Biochemist: The target is adenylate kinase from the TACK group.

Target sequence: MRIVLLGKPGAGKGTQGEFLSKELGIPRIVMSDLLKREVESGSELGGLIKGYMSEGKLVPDEVVYMVLERGIGGLRDFILDGFPRNVKQAEWLDSFLSSRNTELNAVLYFDVSDLIVLRRMMGRLVCERCGRTYNIFYDPPEDIRKCSCGGRLYQRVDDCYDKILRRLDIFREETEPLLEYYRKRGKLVSIDASGGIEDVRKEMLSILRSLEHD

Starting binder: SLEDFVRRLRAGELDPAERALALKAQQAFVQGLGSDEEQARELLRRSAGDPAYSDEAILARLREIARHIFEPEELERVDAIFRVMIERYRR

Structure prediction before any mutation:
């Protein structure tokens, strides 16, 4: 089973991907983690990646492909998170899998409105002491400054309106063509990510069981 | 009435539903102007007298944000909360 995860920032993609990995017994390959591990390994490729990152440059696709190919290795089953990010990368992935006589089983798209993303991210409060999260719209604390444990609640730096909008614009520009690419190929499976974590998990599992019987 | 709501808001006399709305509006205000309350206060204090940061300009931005995250029937009261917060943060 080879699965790609796609979704807006704040869609819950990472949480659901981790759950899915555990439920199916399938490794989750996170592109950013692969790049970090390559750098930490001290390899020649890691040195190249470190050079781009230290200069604030995007890692070239060719380097990303080499790292991903090594990270997949001989694995037949995996969940891929953080790749592909555009149509060019999706085409490469299809070619790579085809050269191994395989293909993606599904691309899971965690579909959620901009409204819900804004509420989830702008409403988020995190306790500096215990790490508990609250949401002023969905799970409000009694006091926006104080956790039930007594710790101070804070708003994440990246959860401000302008930064959220920029991330949503980037998603729209880069990922919407990717959704069409996979839709045309019959790989795209949309999951309503507007509900609670358990409702999304139930829908996701039902879809995957249906795919196994086909 | 809106005038009565504003009077009770200033007096700290809101009912529980109105307090819940005020907490949401206060968070949107802070997150719309900065990343935390301290940054939002500093922005408003430092920008006093700057035409690019007039009360009208700030309200226009906050209204845009509010349309994304509040229900239409809430917007009039949310706007009133924003006006009170601008007054308080400029002090």
């Amino acid at each position: 089973m080879r699965i790609v995860l796609l979704g807006k920032p704040g869609a819950g993609k990472g949480t659901q991907g981790e759950f899915l990995s555990k439920e199916l017994g399938i490794p989750r390959i996170v592109m950013s983690d692969l790049l970090k591990r390559e750098v930490e390994s001290g390899s020649e490729l890691g040195g190249l990646i470190k050079g781009y990152m230290s200069e604030g440059k995007l890692v070239p696709d060719e380097v990303v492909y080499m790292v991903l190919e090594r990270g997949i290795g001989g694995l037949r089953d995996f969940i891929l998170d953080g790749f592909p990010r555009n149509v060019k990368q999706a085409e490469w992935l299809d070619s790579f899998l085809s050269s191994r006589n395989t293909e993606l089983n599904a691309v899971l798209y965690f579909d959620v409105s901009d409204l819900i993303v804004l509420r989830r991210m702008m409403g988020r409060l995190v306790c500096e002491r215990c790490g508990r999260t609250y949401n002023i719209f969905y799970d409000p604390p009694e006091d926006i400054r104080k956790c039930s444990c007594g710790g101070r609640l804070y708003q994440r730096v990246d959860d401000c309106y302008d930064k959220i909008l920029r991330r949503l614009d980037i998603f729209r520009e880069e990922t919407e063509p990717l959704l069409e690419y996979y839709r045309k190929r019959g790989k795209l499976v949309s999951i309503d990510a507007s509900g609670g974590i358990e409702d999304v998990r139930k829908e996701m599992l039902s879809i995957l069981r249906s795919l196994e019987h086909d | 009435s809106l005038e009565d709501f504003v009077r009770r808001l200033r007096a700290g006399e809101l009912d529980p539903a109105e307090r819940a709305l005020a907490l949401k509006a206060q968070q949107a205000f802070v997150q719309g102007l900065g990343s935390d309350e301290e940054q939002a206060r500093e922005l408003l204090r430092r920008s006093a007298g700057d035409p690019a940061y007039s009360d009208e300009a700030i309200l226009a931005r906050l209204r845009e944000i509010a349309r994304h995250i509040f229900e239409p029937e809430e917007l009039e009261r949310v706007d009133a909360i924003f006006r009170v917060m601008i007054e308080r943060y400029r002090r």

Structural biologist: Every structure and outcome here is a computed prediction, with no laboratory measurement behind it.

Biochemist: The first variant has aspartate in place of the binder's Gln27 and valine in place of its Glu37. What do those residues touch?

Structural biologist: The starting design has no reliable placement on the target, so I can't assign them partners. The predicted effect is negative. The variant's placement is also uncertain, and neither change can be singled out.

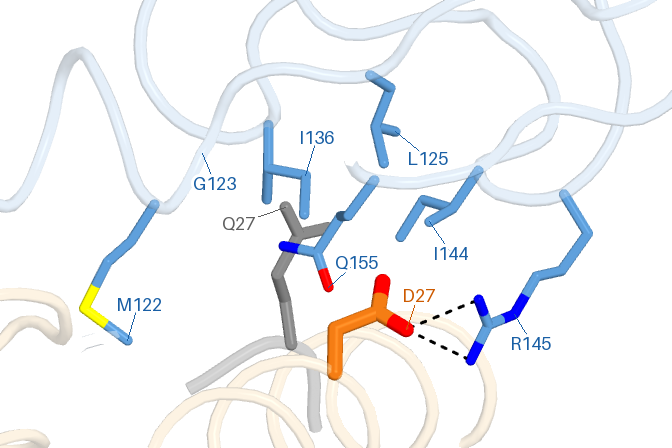
Aspartate in place of binder Gln27, near target Met122 and Ile136, with the old side chain gray, the new one orange and target residues blue. The close-ups each come from a single predicted structure, whose polar contacts are dashed; the text goes by what most predictions agree on, which may be fewer bonds.

Biochemist: What about serine in place of Ala28, in the binder's second helix?

Structural biologist: Ala28 has no assignable partner either. The predicted effect is neutral, and we keep the starting design. Adding a small hydroxyl group leaves the docking unresolved.

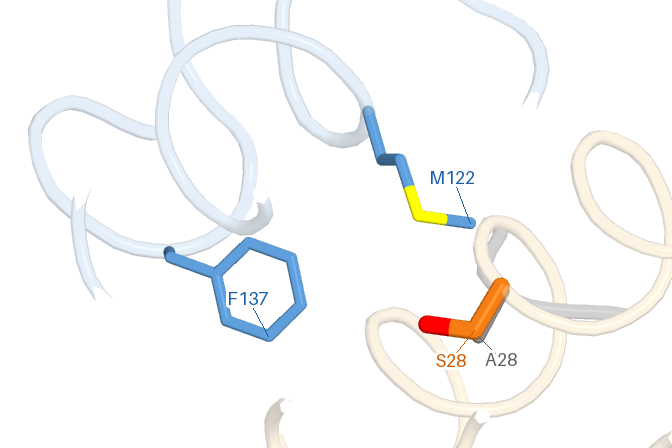
Serine in place of binder Ala28, with target Met122 and Phe137.

Biochemist: And glutamine in place of Val30, further along that helix?

Structural biologist: The valine's contacts are likewise unknown. This comes out essentially neutral, so it isn't kept. A longer, polar side chain still yields no dependable pose.

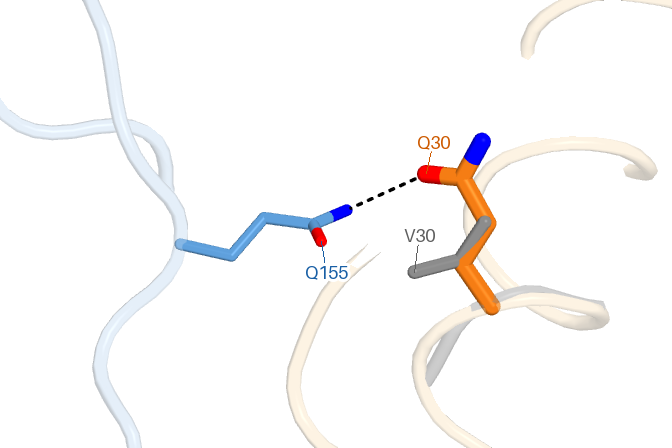
Glutamine in place of binder Val30, with target Gln155.

Biochemist: In the binder's fourth helix, what does glutamate in place of Ile69 do?

Structural biologist: I can't yet name a partner for Ile69. Here the prediction is negative. Charge may be unwelcome at a hydrophobic position, but there is no trustworthy complex to check that against.

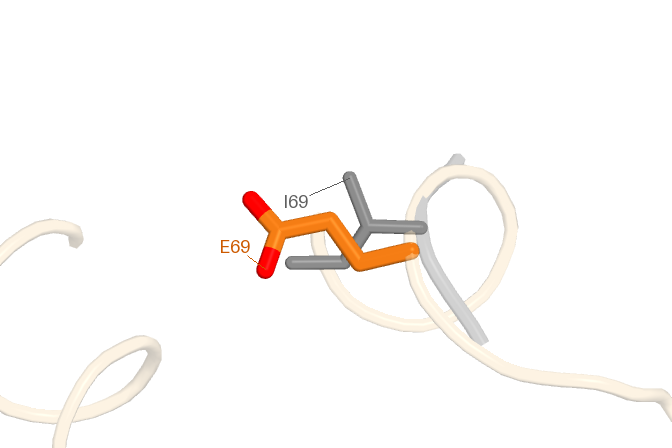
Glutamate in place of binder Ile69, with the old binder laid onto the new pose and no target residue near enough to draw.

Biochemist: Suppose we have threonine in place of the binder's Asp36 and glycine in place of its Ile65.

Structural biologist: These sit in a loop and the fourth helix, respectively, without established contacts. The pair has a negative predicted effect, and docking remains uncertain. Glycine tends to destabilize helices, though either change could be responsible.

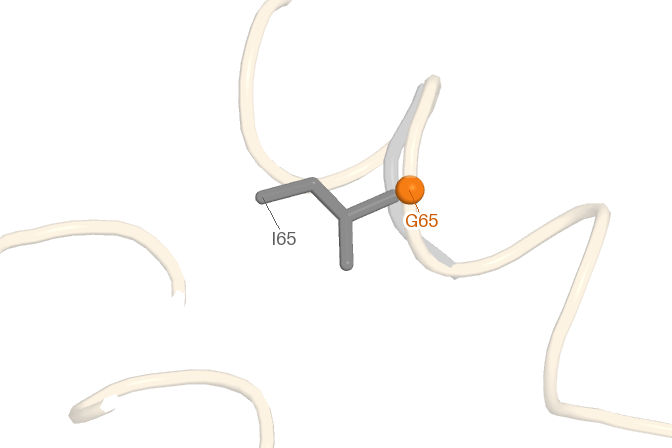
Glycine in place of binder Ile65, with the old binder laid onto the new pose and no target residue within drawing range.

Biochemist: How does phenylalanine in place of Gln27 fare?

Structural biologist: That glutamine, in the binder's second helix, has no defined partner. The predicted effect is strongly positive, and this becomes the working design. The binder now takes a credible position, with Phe27 against the target's Met122, Gly123 and Ile136. The ring probably anchors it by covering a nonpolar patch that suits an amide poorly.

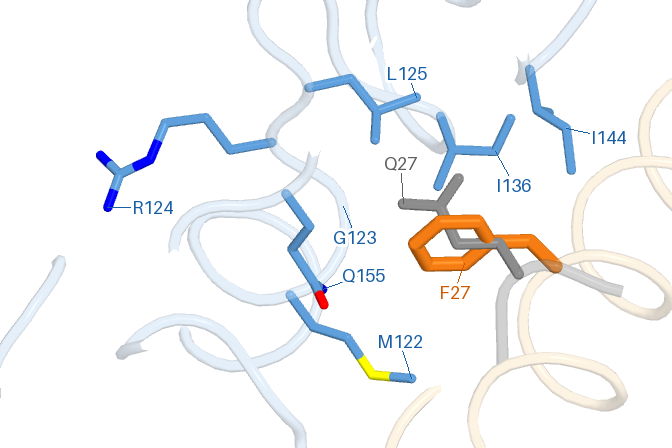
Phenylalanine in place of binder Gln27, with target Met122, Gly123, Leu125 and Ile136.

Biochemist: One turn away, what about glutamine in place of Lys24?

Structural biologist: The lysine rests against the target's Phe137. This change is predicted to be positive and joins the working design. Gln24 touches both Ile136 and Phe137 of the target and hydrogen-bonds to the Ile136 backbone. Elsewhere, binder Phe70 reaches target Phe137, while binder Glu64 loses a hydrogen bond to target Tyr161. A neutral amide may fit this nonpolar loop more comfortably than lysine does.

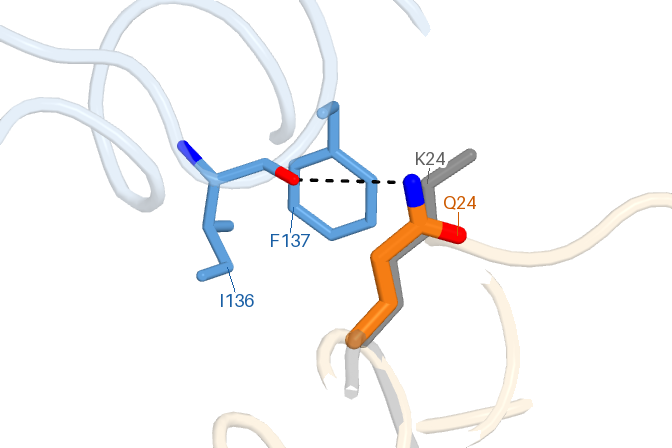
Glutamine in place of binder Lys24, with target Ile136 and Phe137.

Biochemist: Now take phenylalanine in place of Leu23 together with isoleucine in place of Gln31.

Structural biologist: Binder Leu23 lies against target Ile136 and Ile144, while binder Gln31 touches target Met122 and hydrogen-bonds to Gln155. Together the changes have a strongly negative predicted effect. The nonpolar contacts persist, but isoleucine cannot supply the hydrogen bond. That loss or the bulk of Phe23 could matter; this variant doesn't separate them.

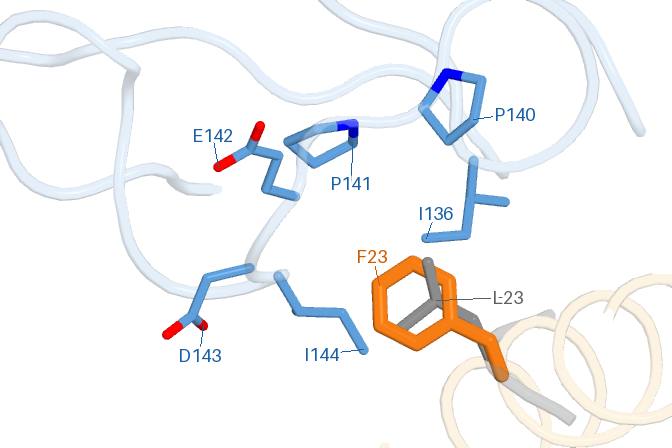
Phenylalanine in place of binder Leu23, with target Ile136, Pro141 and Ile144.

Biochemist: What happens with tyrosine in place of Glu64?

Structural biologist: This glutamate, in the binder's fourth helix, only grazes the target's Tyr161. The predicted effect is negative. The new ring makes equally marginal contact, so the interactions don't explain the decline.

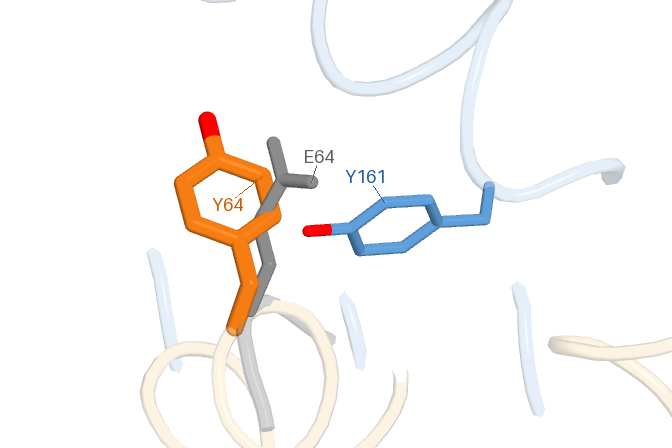
Tyrosine in place of binder Glu64, with target Tyr161.

Biochemist: And isoleucine in place of Gln26?

Structural biologist: Gln26 brushes the target's Ile144 from the second helix. The prediction comes out negative. Ile26 finds no lasting partner, and binder Gln24 loses its packing against target Ile136. Perhaps the shorter, branched side chain shifts how the helix sits.

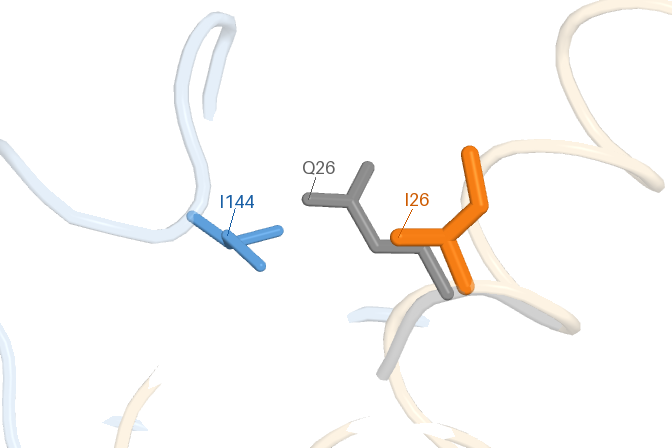
Isoleucine in place of binder Gln26, with target Ile144.

Biochemist: What does aspartate in place of Phe70 do?

Structural biologist: Phe70 sits in a binder loop and leans on the target's Phe137. The predicted effect is sharply negative, and the binder can no longer be placed reliably. A small charged group is presumably a poor substitute for a ring that meets the target and may also support the binder's fold.

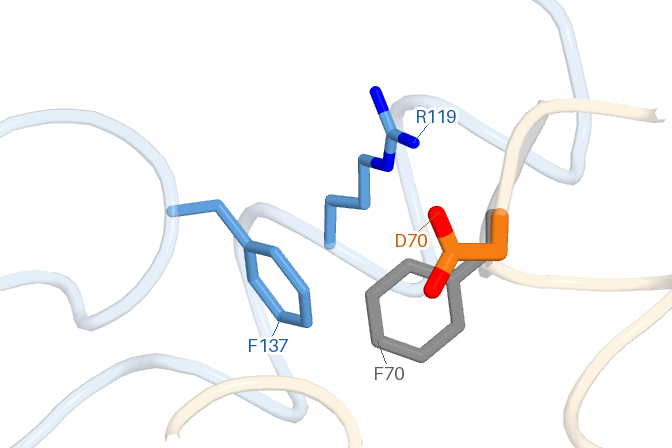
Aspartate in place of binder Phe70, with target Arg119 and Phe137.

Biochemist: How about glutamate in place of Phe27?

Structural biologist: In the working design, that ring contacts the target's Met122, Gly123, Leu125 and Ile136. We get a large negative effect, with no dependable pose left. Burying a carboxylate on this patch would be costly, which also fits the earlier result for the pair containing aspartate here.

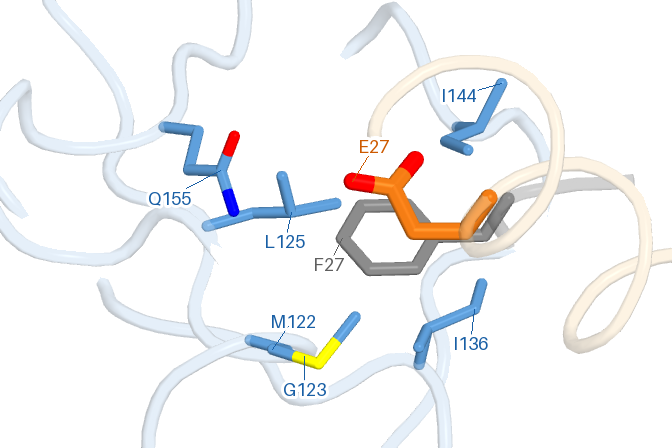
Glutamate in place of binder Phe27, with target Met122, Gly123, Leu125 and Ile136.

Biochemist: Consider tyrosine in place of Ile69.

Structural biologist: Binder Ile69 nestles among target Leu118, Met122 and Phe137, and its backbone hydrogen-bonds to Arg119. The predicted effect is strongly negative, and the docking becomes uncertain. Tyrosine is probably too large or too polar. Taken with the glutamate result, this suggests a need for a compact hydrophobic side chain.

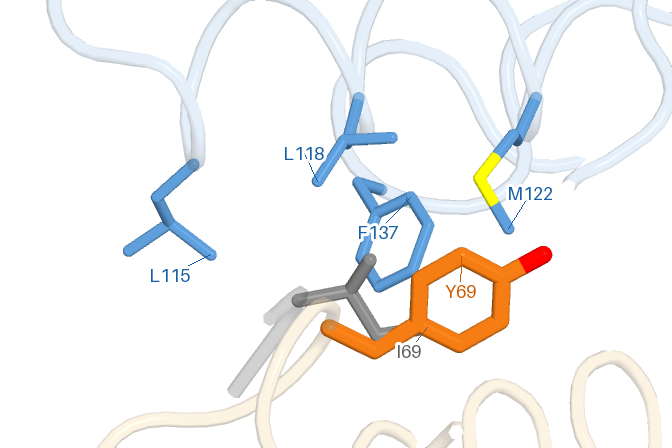
Tyrosine in place of binder Ile69, with target Leu115, Leu118, Met122 and Phe137.

Biochemist: What if we combine alanine in place of Gln24 with valine in place of Glu37?

Structural biologist: Binder Gln24 touches target Ile136 and Phe137 and bonds to the Ile136 backbone. Glu37, in the binder's third helix, forms a salt bridge with target Arg145. The net predicted effect is neutral, so the working design stands. Ala24 retains only Phe137, Val37 rests against target Ile144 and Arg145, and binder Glu38 takes over the salt bridge. The gains may offset the losses, and Gln24's hydrogen bond looks dispensable in this combination.

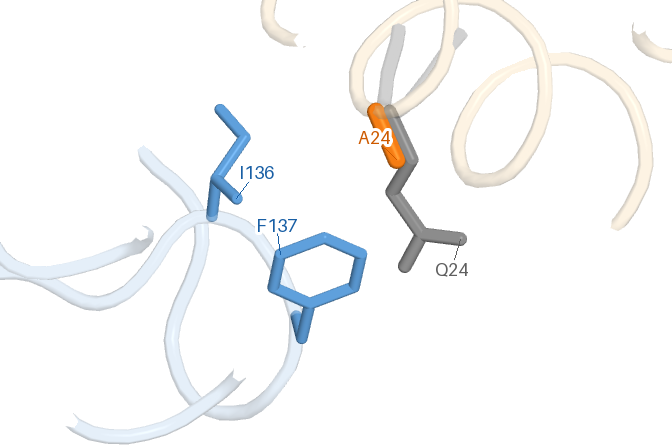
Alanine in place of binder Gln24, with target Ile136 and Phe137.

Biochemist: And glutamate in place of Gln24, along with aspartate in place of Arg61?

Structural biologist: Gln24 has the contacts just described, and Arg61, in the binder's fourth helix, pairs with the target's Asp162. For this variant the prediction is heavily negative, and no credible placement survives. Asp61 would face a like charge, while Glu24 would bring charge to a nonpolar loop and lack the amide's hydrogen-bond donor. Either could contribute.

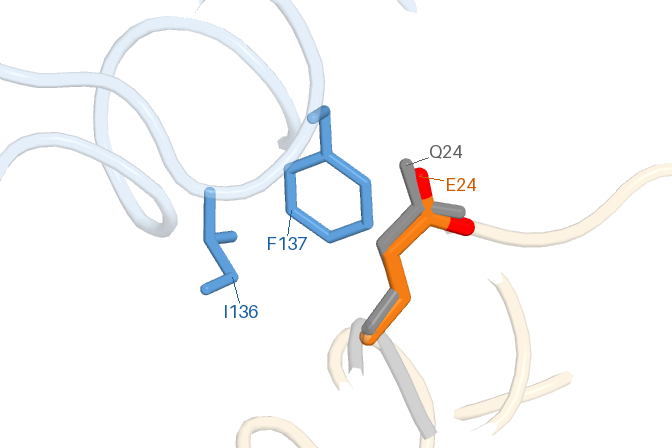
Glutamate in place of binder Gln24, with target Ile136 and Phe137.

Biochemist: What comes of glycine in place of Gln31?

Structural biologist: Binder Gln31 touches target Met122 and hydrogen-bonds to Gln155. A strongly negative effect is predicted. Gly31 keeps no consistent contact, so this position probably needs a side chain that reaches the target. Glycine may also loosen the helix carrying the binder's Phe27.

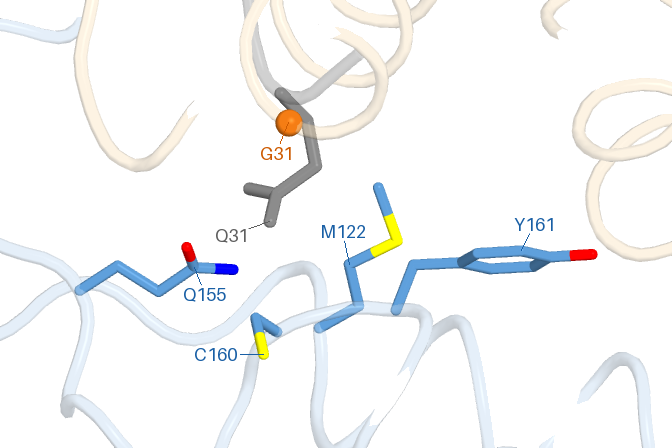
Glycine in place of binder Gln31, with target Met122, Gln155 and Tyr161.

Biochemist: What about phenylalanine in place of Arg61, alone?

Structural biologist: The arginine makes that salt bridge to the target's Asp162. The predicted effect is negative, by a wide margin. Phe61 fails to engage the target steadily, even with target Tyr161 nearby. Since this change is isolated, it points to the charge pair as important.

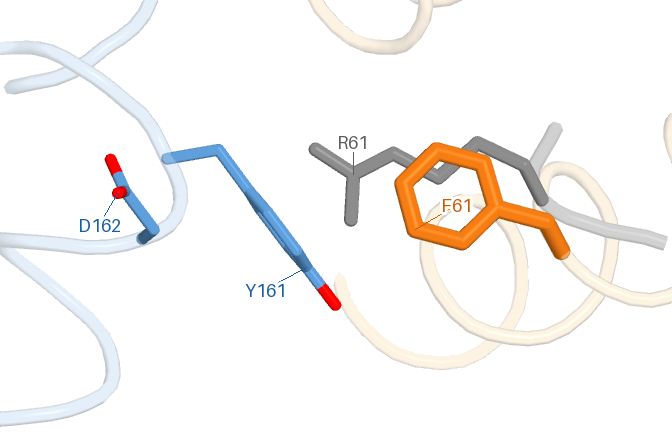
Phenylalanine in place of binder Arg61, with target Tyr161 and Asp162.

Biochemist: Now take lysine in place of Leu23 with tyrosine in place of Gln31.

Structural biologist: Binder Leu23 contacts target Ile136 and Ile144, and binder Gln31 meets target Met122 and Gln155. The predicted effect is positive, and both changes enter the working design. Lys23 preserves leucine's contacts and adds hydrogen bonds to the backbone of target Pro141 and Glu142, as suits a hydrocarbon stem with a charged tip. Tyr31 lies against target Leu125 and Gln155, so Gln31's hydrogen bond is apparently replaceable.

Elsewhere, binder Glu64 packs against target Tyr161 and hydrogen-bonds to it, binder Ile65 reaches target Met122, and binder Phe70 leaves target Phe137. The fit seems to adjust broadly, and neither change can take the credit alone.

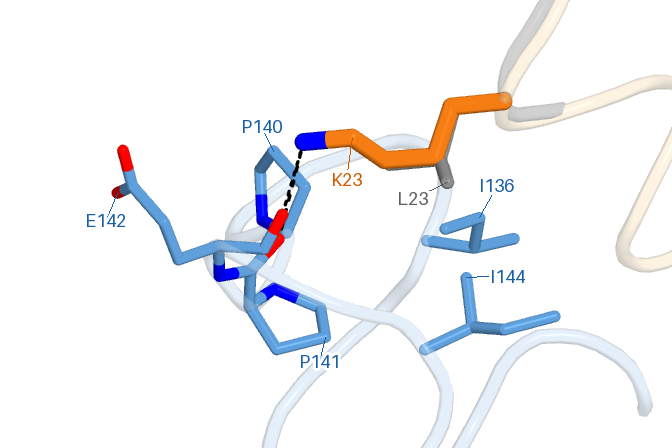
Lysine in place of binder Leu23, with target Ile136, Pro141, Glu142 and Ile144.

Biochemist: Which design is best overall?

Structural biologist: That one, carrying Lys23, Gln24, Phe27 and Tyr31. It is predicted to be far better than the start, with a confidently modelled interface.

Final binder: SLEDFVRRLRAGELDPAERALAKQAQFAFVYGLGSDEEQARELLRRSAGDPAYSDEAILARLREIARHIFEPEELERVDAIFRVMIERYRR

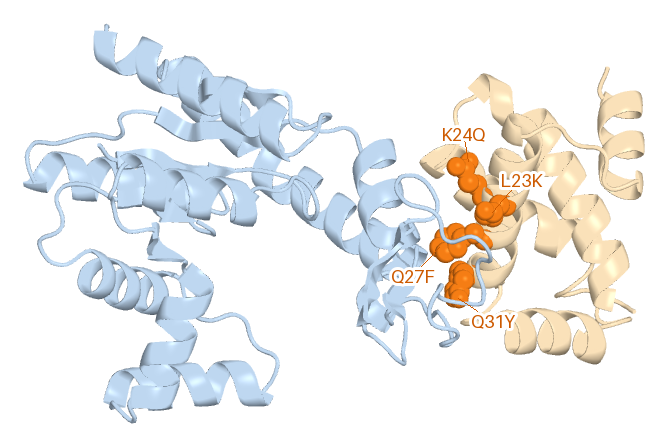
The whole final complex, with the target pale blue, the binder pale orange and side chains that differ from the start shown as orange spheres.

Biochemist: So what does this target want from a binder?

Structural biologist: The predictions favor a hydrophobic center supplied by the binder's second and fourth helices. Position 27 suits an aromatic ring over target Met122, Gly123, Leu125 and Ile136. Position 69 suits a compact hydrophobic residue against target Leu118, Met122 and Phe137. Binder Ile65 and His68 extend that surface toward target Tyr161.

Around the center, they favor side chains that combine reach with polarity: lysine at 23 paired with tyrosine at 31, glutamine at 24 and 26, and glutamate at 64. Arginine at 61 complements target Asp162. Binder Glu37 and Glu74 pair with target Arg145 and Arg119, respectively, although Glu37 appears replaceable and Glu74 is untested.

The predictions argue against acidic residues at binder positions 27, 69 and 70, tyrosine at 69, glycine at 31 and giving up the positive charge at 61. They also discourage adding rings or hydrophobic groups at the rim simply because a similar target residue is close, as positions 26, 61 and 64 illustrate.